The target was a DUF3846 domain-containing protein.

Target sequence: MAAETKRLGLIELTGKHLLEGLSRMKAFLIDPAARTVTAYNFYGHQDDIAKAIECSDVHSIRVTSNETLYVDDNGLFNDEKLDHPWELVGYDSPLVGKALLLGCDAAGDIVPSNYERIKEMVFWRTEAEASVMFSWR

Starting nanobody (VHH) sequence: EVQLVESGGGVVQPGGSLRLSCAASGSISGIKISAWYRQAPGKQRELVALIFSDGGIDSADSVKGRFTISRVNAKDTVYLQMNSLRPEDTALYYCYMPALVRGRWRRYWGQGTLVTVSS

Predicted structure:
């Protein structure tokens, strides 16, 4: 009784009830410093994406018909982010800073993503390449 | 320097078919993904289809069931079979092969082949 209640309450308190006011959305977080692309639980609205990827302004890139990648629009002005450049399949510019992949519906609203293939569409550049690419600094 | 060369574009009537080809002018090592993109006049370039190293395929919703990407590894050639063509498919079609070679990323784009679907 007590053990079942504790497990049930823990699941409800940490998973369902604490988060019912904000839709949990499965996303994928690209972390260039760690060189990882990982499943990520996004809580919030579209306006909260900038906080999740630690930037001031967000740029969106359509990856597939149903998947949008949100990237740091001003990352090139942040010297710390320039050490970890990366590339996205089909995008013509190098990227820096964290990024978040979310699904998009026909109305353009964010929805959860199950697009695991994003892990295969991200390419990490080296620090040596970063020094050449961003030699102005 | 290696170039991607597209062919197979042309003028077709609605409901028709075309097969686009993309071949490298030399050997490209480290190709993980091959893709077709398209750009219609006045629009942004958009993904049509991808084929991954394991043979997995992803296609834009607008072309699913009509277009099929394929690859022949022995020739480093990528194809796009386009069936049930519509006027909305009118665009310049580009093949794209990113490669990561010894930690250096390279973008290989074709010059484009024009597909016109006219009623």
């Amino acid at each position: 009784m007590a053990a079942e209640t504790k497990r049930l309450g823990l699941i409800e308190l940490t998973g369902k009830h604490l988060l019912e006011g904000l839709s949990r959305m499965k996303a994928f977080l690209i972390d260039p410093a760690a060189r990882t692309v990982t499943a990520y639980n996004f809580y919030g609205h579209q306006d909260d994406i900038a906080k999740a990827i630690e930037c001031s302004d967000v740029h969106s890139i359509r990856v597939t018909s149903n998947e949008t990648l949100y990237v740091d629009d001003n990352g090139l002005f942040n010297d710390e982010k320039l050490d970890h450049p990366w590339e996205l399949v089909g995008y013509d510019s190098p990227l820096v800073g964290k990024a978040l992949l979310l699904g998009c519906d026909a109305a353009g609203d964010i929805v959860p993503s199950n697009y695991e293939r994003i892990k295969e569409m991200v390419f990490w550049r080296t620090e040596a390449e970063a020094s050449v690419m961003f030699s102005w600094r | 320097e290696v170039q991607l060369v597209e062919s197979g574009g042309g003028v077709v009537q609605p409901g028709g078919s075309l097969r686009l080809s993309c071949a490298a002018s030399g050997s490209i090592s480290g190709i993980k993904i091959s893709a077709w993109y398209r750009q219609a006049p006045g629009k942004q370039r958009e993904l049509v289809a991808l084929i991954f190293s394991d043979g997995g395929i992803d296609s834009a919703d607008s072309v699913k069931g009509r277009f099929t990407i394929s690859r022949v590894n022995a020739k480093d050639t990528v194809y796009l079979q386009m069936n049930s063509l519509r006027p909305e498919d009118t665009a310049l079609y580009y093949c794209y092969m990113p490669a990561l070679v010894r930690g250096r990323w390279r973008r290989y784009w074709g010059q484009g082949t024009l597909v016109t679907v006219s009623s």

All structures and outcomes were computed rather than measured, with each effect judged by comparing predicted interfaces.

## Tyr96 to Ala

The first variant changed Tyr96, in the binder's CDR3, to Ala. The tyrosine lay against target Val89 and Gly90 and hydrogen-bonded to the Gly90 backbone. The substitution was predicted to make the binder far less potent than the starting sequence, which remained the working design. Ala96 kept no consistent contact with the target, probably because a methyl group could not reach the surface the ring had covered.

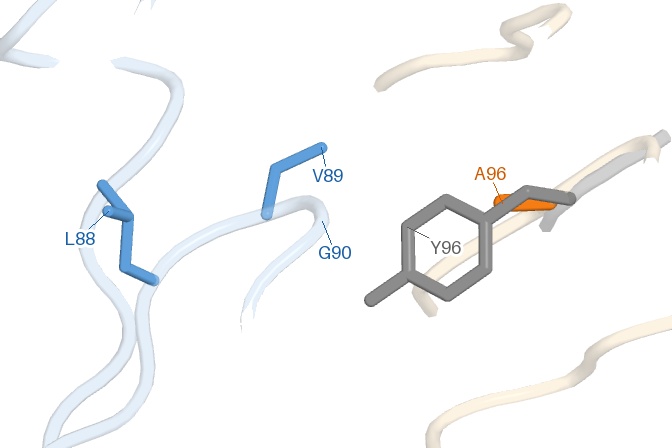
Binder Tyr96 to Ala beside target Leu88, Val89 and Gly90, with the old side chain gray, the new one orange and target residues blue. In every panel, a dashed line is a polar contact in that particular model; a bond that most other predictions lack is treated as absent in the text.

## Gly56 to Lys

Gly56 in the binder's CDR2, which only grazed target Arg117, was changed to Lys. With this substitution, the binder was expected to underperform the working design, and glycine stayed. Lys56 rested against Arg117, bringing positive charges close together. Repulsion may have contributed, as may the simple addition of a side chain where the loop had none.

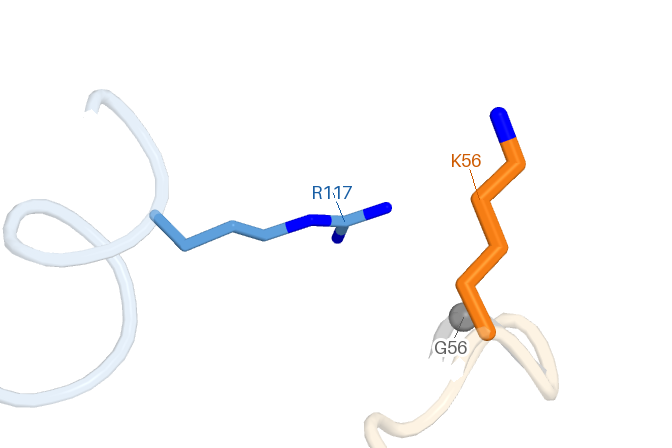
Binder Gly56 to Lys, shown with target Arg117.

## Asp58 to His

Asp58, also in CDR2, was replaced by His. The aspartate had leaned on target Tyr115 and formed a hydrogen bond with it. The prediction was a large regression from the working design, so Asp58 was retained. The variant could not be placed reliably on the target, leaving its contacts unknown. A small carboxylate is a good acceptor for a tyrosine hydroxyl, and the bulkier imidazole may have been unable to match that geometry.

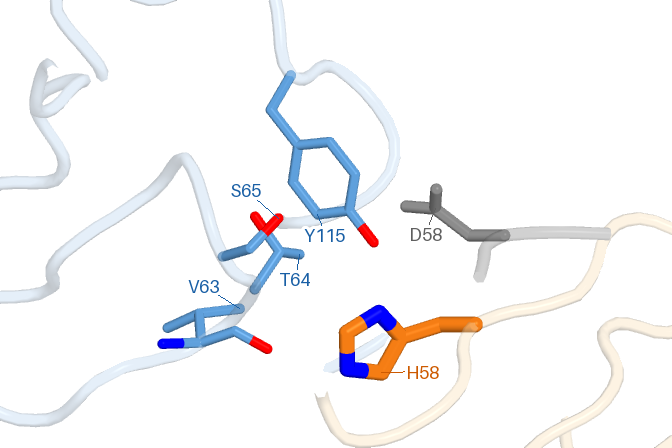
Binder Asp58 to His near target Val63, Thr64, Ser65 and Tyr115.

## Gly56 to Ser

This variant changed binder Gly56, at the fringe of target Arg117, to Ser. Following the substitution, the modelled complex showed impaired binding, and the working design was unchanged. Ser56 hydrogen-bonded to Arg117, but binder Asp61 lost its packing against target Ser65. Since both Lys and the small, neutral Ser fell short, the loop may depend on a backbone shape that glycine adopts most easily.

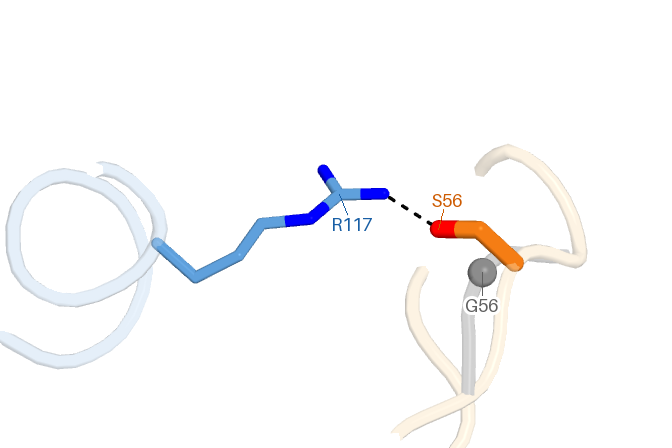
Binder Gly56 to Ser, shown with target Arg117.

## Leu50 to Glu

Leu50 in the binder's CDR2, which sat against Met121 in a target helix, was changed to Glu. The substitution sharply reduced predicted affinity and was dropped. No dependable binding arrangement emerged. The likely cost was putting a carboxylate against a nonpolar methionine, where it would give up water without finding a compensating partner.

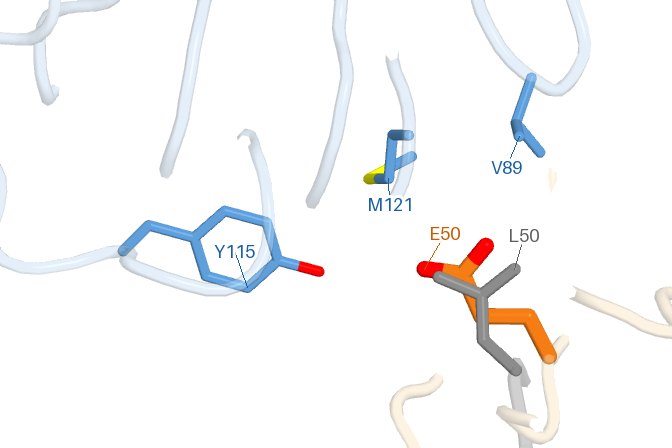
Binder Leu50 to Glu among target Val89, Tyr115 and Met121.

## Phe52 to Val

Phe52 in CDR2 was changed to Val. Its ring had spanned the helical target residues Arg117, Glu120 and Met121. In the prediction, Val rendered the binder much less potent than the working design, which kept Phe52. The variant's position on the target was too uncertain to assign contacts. A short, branched side chain probably could not cover the methionine and the aliphatic stems of the charged residues as a broad ring did.

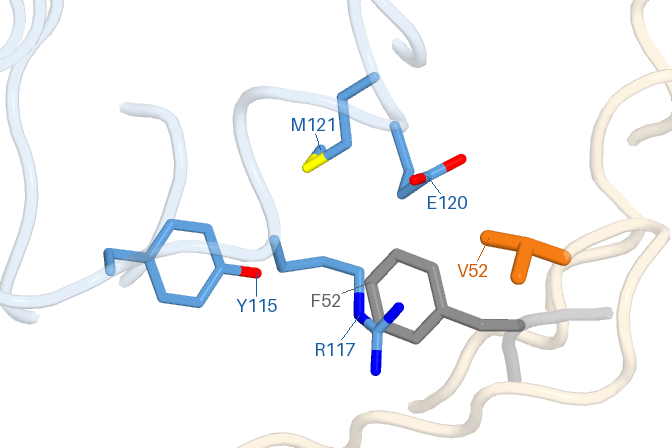
Binder Phe52 to Val facing target Tyr115, Arg117, Glu120 and Met121.

## Asp54 to Ser

Asp54 in CDR2, the binder's salt-bridge partner for target Arg117, was replaced by Ser. A binder carrying this substitution was expected to fall far behind the working design, and it was not adopted. There was no trustworthy model of the bound variant. Serine can hydrogen-bond but is shorter and uncharged, so the result suggested that pairing a negative charge with Arg117 helped anchor the loop.

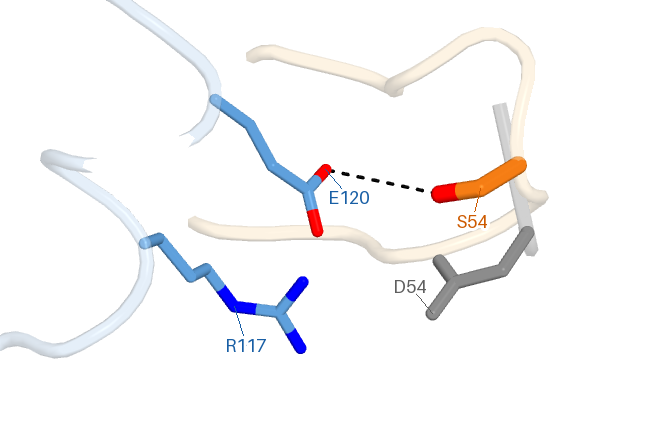
Binder Asp54 to Ser beside target Arg117 and Glu120.

## Arg107 to Gln

Arg107 in the binder's CDR3 was changed to Gln. The arginine formed a salt bridge with target Glu87, lay against target Asp92 and hydrogen-bonded to the Asp92 backbone. The computed result was an improvement, and this variant became the working design.

Gln107 hydrogen-bonded to the backbone of target Gly90 and Tyr91, while binder Tyr37 lost its contact with Gly90. An amide both donates and accepts hydrogen bonds, which may have suited this loop's backbone well enough to outweigh the lost salt bridge.

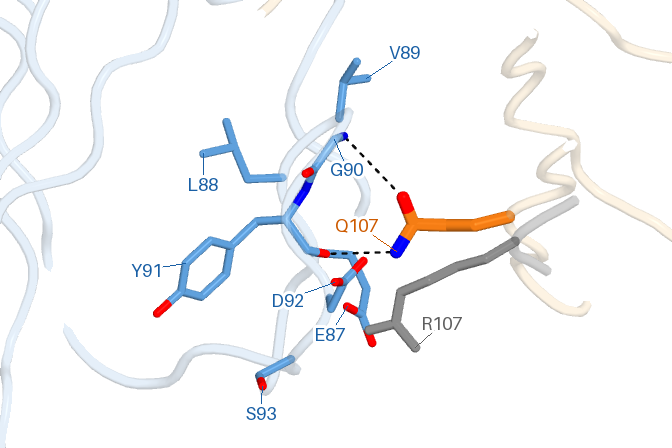
Binder Arg107 to Gln along the target segment from Glu87 to Ser93.

## Phe52 to Tyr

With Gln107 in place, binder Phe52, which covered target Arg117, Glu120 and Met121, was changed to Tyr. The resulting complex showed weaker predicted binding, so Phe stayed. Tyr52 still touched Arg117 and Glu120 and added a hydrogen bond to target Tyr115, but it no longer met Met121. Accommodating the hydroxyl may have drawn the ring off the methionine, trading nonpolar packing for a less valuable polar contact.

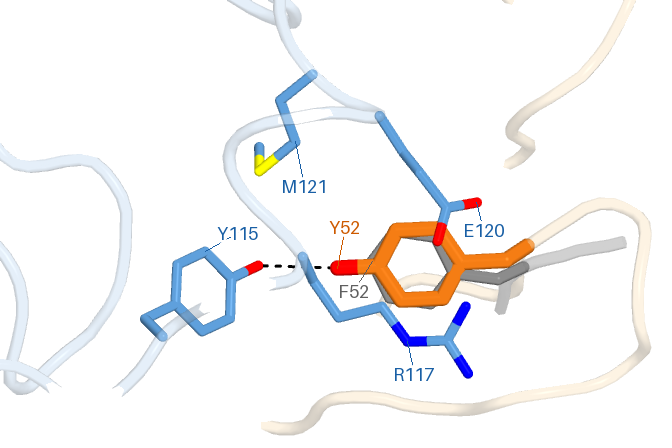
Binder Phe52 to Tyr with target Tyr115, Arg117, Glu120 and Met121.

## Pro98 to Leu

Pro98 in CDR3 was changed to Leu. The proline had contacted target Phe123 in the starting complex, but in the working design it merely brushed target Val89. The substitution enhanced predicted affinity and joined Gln107 in the working design.

Leu98 settled against Phe123, on a target strand. Elsewhere, binder Tyr37 regained target Gly90, and Gln107 hydrogen-bonded to target Glu87. Binder Trp105 lost its packing with Glu87 but gained a backbone hydrogen bond to target Arg125. Leucine's longer nonpolar reach probably helped, and releasing proline's backbone constraint may also have let CDR3 seat itself better.

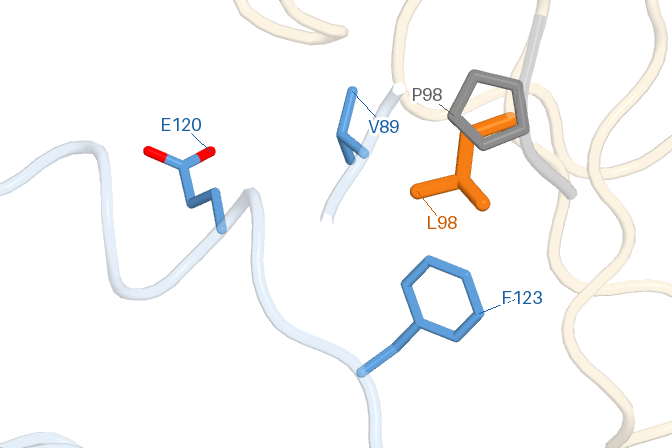
Binder Pro98 to Leu near target Val89, Glu120 and Phe123.

## Phe52 to Met

Binder Phe52, still lying across target Arg117, Glu120 and Met121, was changed to Met. This was predicted to leave the binder less potent than the working design and was not carried forward. Met52 reached Arg117 and Glu120 but missed Met121. Binder Asp54 lost its salt bridge to Arg117, and binder Asp61 lost its packing and backbone hydrogen bond with target Ser65.

New hydrogen bonds to the target backbone appeared from the binder's framework, linking Tyr37 to Val89 and Gln44 to Ser60 and Arg62. These scattered changes suggested that the binder shifted once a flexible chain replaced the rigid ring.

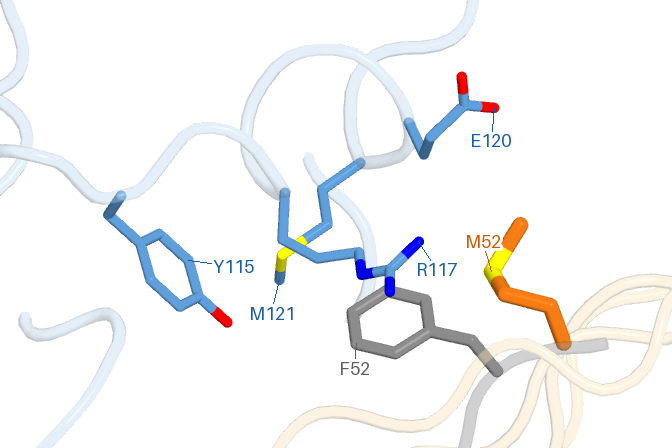
Binder Phe52 to Met beside target Tyr115, Arg117, Glu120 and Met121.

## Leu50 to Lys

Binder Leu50, in nonpolar contact with target Met121, was replaced by Lys. With Lys included, the binder was expected to trail the working design by a wide margin, and Leu50 remained. Lys50 still touched Met121 and hydrogen-bonded to target Tyr115. However, binder Phe52 came away from Met121, and binder Asp54 ended up near the like-charged target Glu120. Taken with the Glu result, this implied that the patch tolerated a charge of either sign poorly.

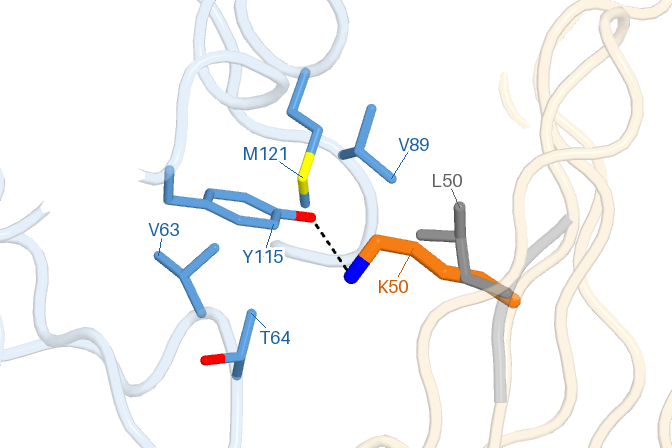
Binder Leu50 to Lys among target Val63, Thr64, Val89, Tyr115 and Met121.

## Tyr96 to Trp

Tyr96 in CDR3, which covered target Val89 and Gly90 and hydrogen-bonded to the Gly90 backbone, was changed to Trp. The modelled outcome was a major step back from the working design, which kept the tyrosine. Trp96 held on to Val89 but lost all contact with Gly90. The larger indole probably could not lie as close to this loop as a six-membered ring.

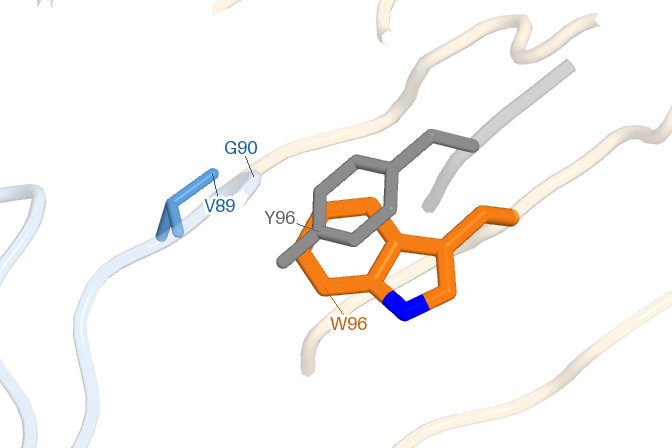
Binder Tyr96 to Trp next to target Val89 and Gly90.

## Tyr96 to Phe

Changing binder Tyr96 to Phe removed the hydroxyl that bonded to the target Gly90 backbone, while preserving the ring that met Val89 and Gly90. After the substitution, predicted binding was essentially unchanged, and Tyr96 stayed in the working design. Phe96 maintained the packing against both residues without the hydrogen bond. The fit of the ring therefore appeared to supply most of this position's value.

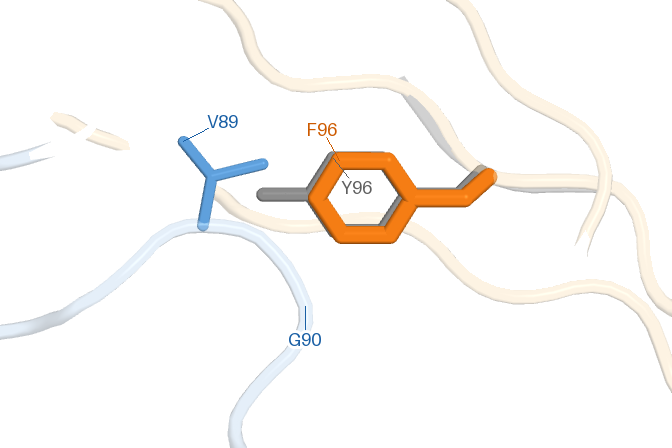
Binder Tyr96 to Phe next to target Val89 and Gly90.

## Phe52 to Gln

Binder Phe52 was changed to Gln, exchanging the ring that rested on target Arg117, Glu120 and Met121 for a polar amide. The substitution greatly lowered computed affinity and was set aside. The binding geometry was too uncertain to interpret. Glutamine offers neither a ring's breadth nor methionine's nonpolar character, which may explain why the loss was greater than with Tyr or Met.

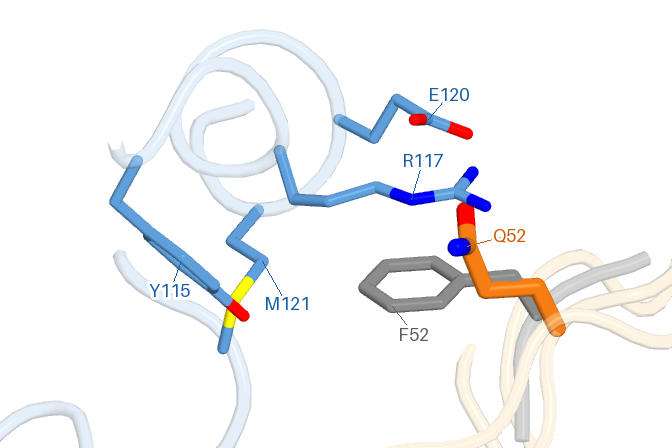
Binder Phe52 to Gln, overlaid on the working design's pose, with target Tyr115, Arg117, Glu120 and Met121.

## Tyr96 to Gln

Binder Tyr96, with its ring against target Val89 and Gly90 and its hydroxyl bonded to the Gly90 backbone, was changed to Gln. The variant was expected to bind far more weakly than the working design and was not kept. It yielded no reliable bound structure. In keeping with the Phe result, the ability to hydrogen-bond seemed to be no replacement for ring packing.

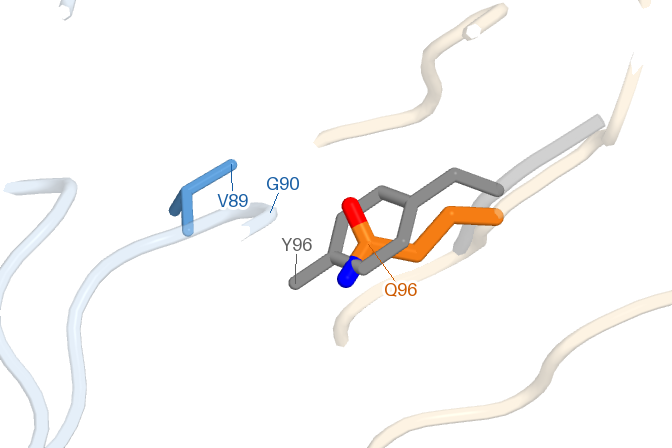
Binder Tyr96 to Gln, shown with target Val89 and Gly90.

## What the predictions favored

The best design overall combined Arg107 to Gln with Pro98 to Leu. Its interface was modelled with confidence, and it was predicted to bind far better than the starting nanobody.

Final sequence: EVQLVESGGGVVQPGGSLRLSCAASGSISGIKISAWYRQAPGKQRELVALIFSDGGIDSADSVKGRFTISRVNAKDTVYLQMNSLRPEDTALYYCYMLALVRGRWRQYWGQGTLVTVSS

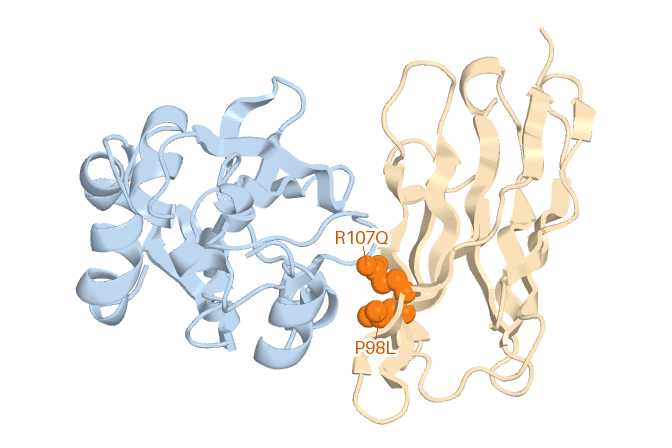
The whole final complex, with the target pale blue, the binder pale orange and the substituted Leu98 and Gln107 side chains as orange spheres.

In CDR2, the predictions favored nonpolar side chains against target Met121, flanked by acidic ones. Binder Leu50 and Phe52 supplied the packing, and every replacement tried at position 52 fell short of Phe. Binder Asp54 paired with target Arg117, Asp58 hydrogen-bonded to target Tyr115, and position 56 fared best as Gly.

In CDR3, they favored Tyr or Phe at position 96 against target Val89 and Gly90, a nonpolar Leu at 98 against target Phe123, and a neutral Gln at 107. In the final model, that glutamine hydrogen-bonded to target Glu87 and the Gly90 backbone and also touched Phe123. Binder Ile33, Tyr37, Arg45, Asp61, Trp105 and Trp109 completed the interface but were never varied, so their preferences remained unknown.

The predictions argued against a charge at binder position 50, removal of the acids at 54 and 58, a side chain at 56, and a missing or enlarged ring at 96. They also disfavored hydrogen bonds gained at the expense of packing: Lys50, Tyr52 and Ser56 each formed a new bond while an existing contact was lost, and each lowered predicted affinity.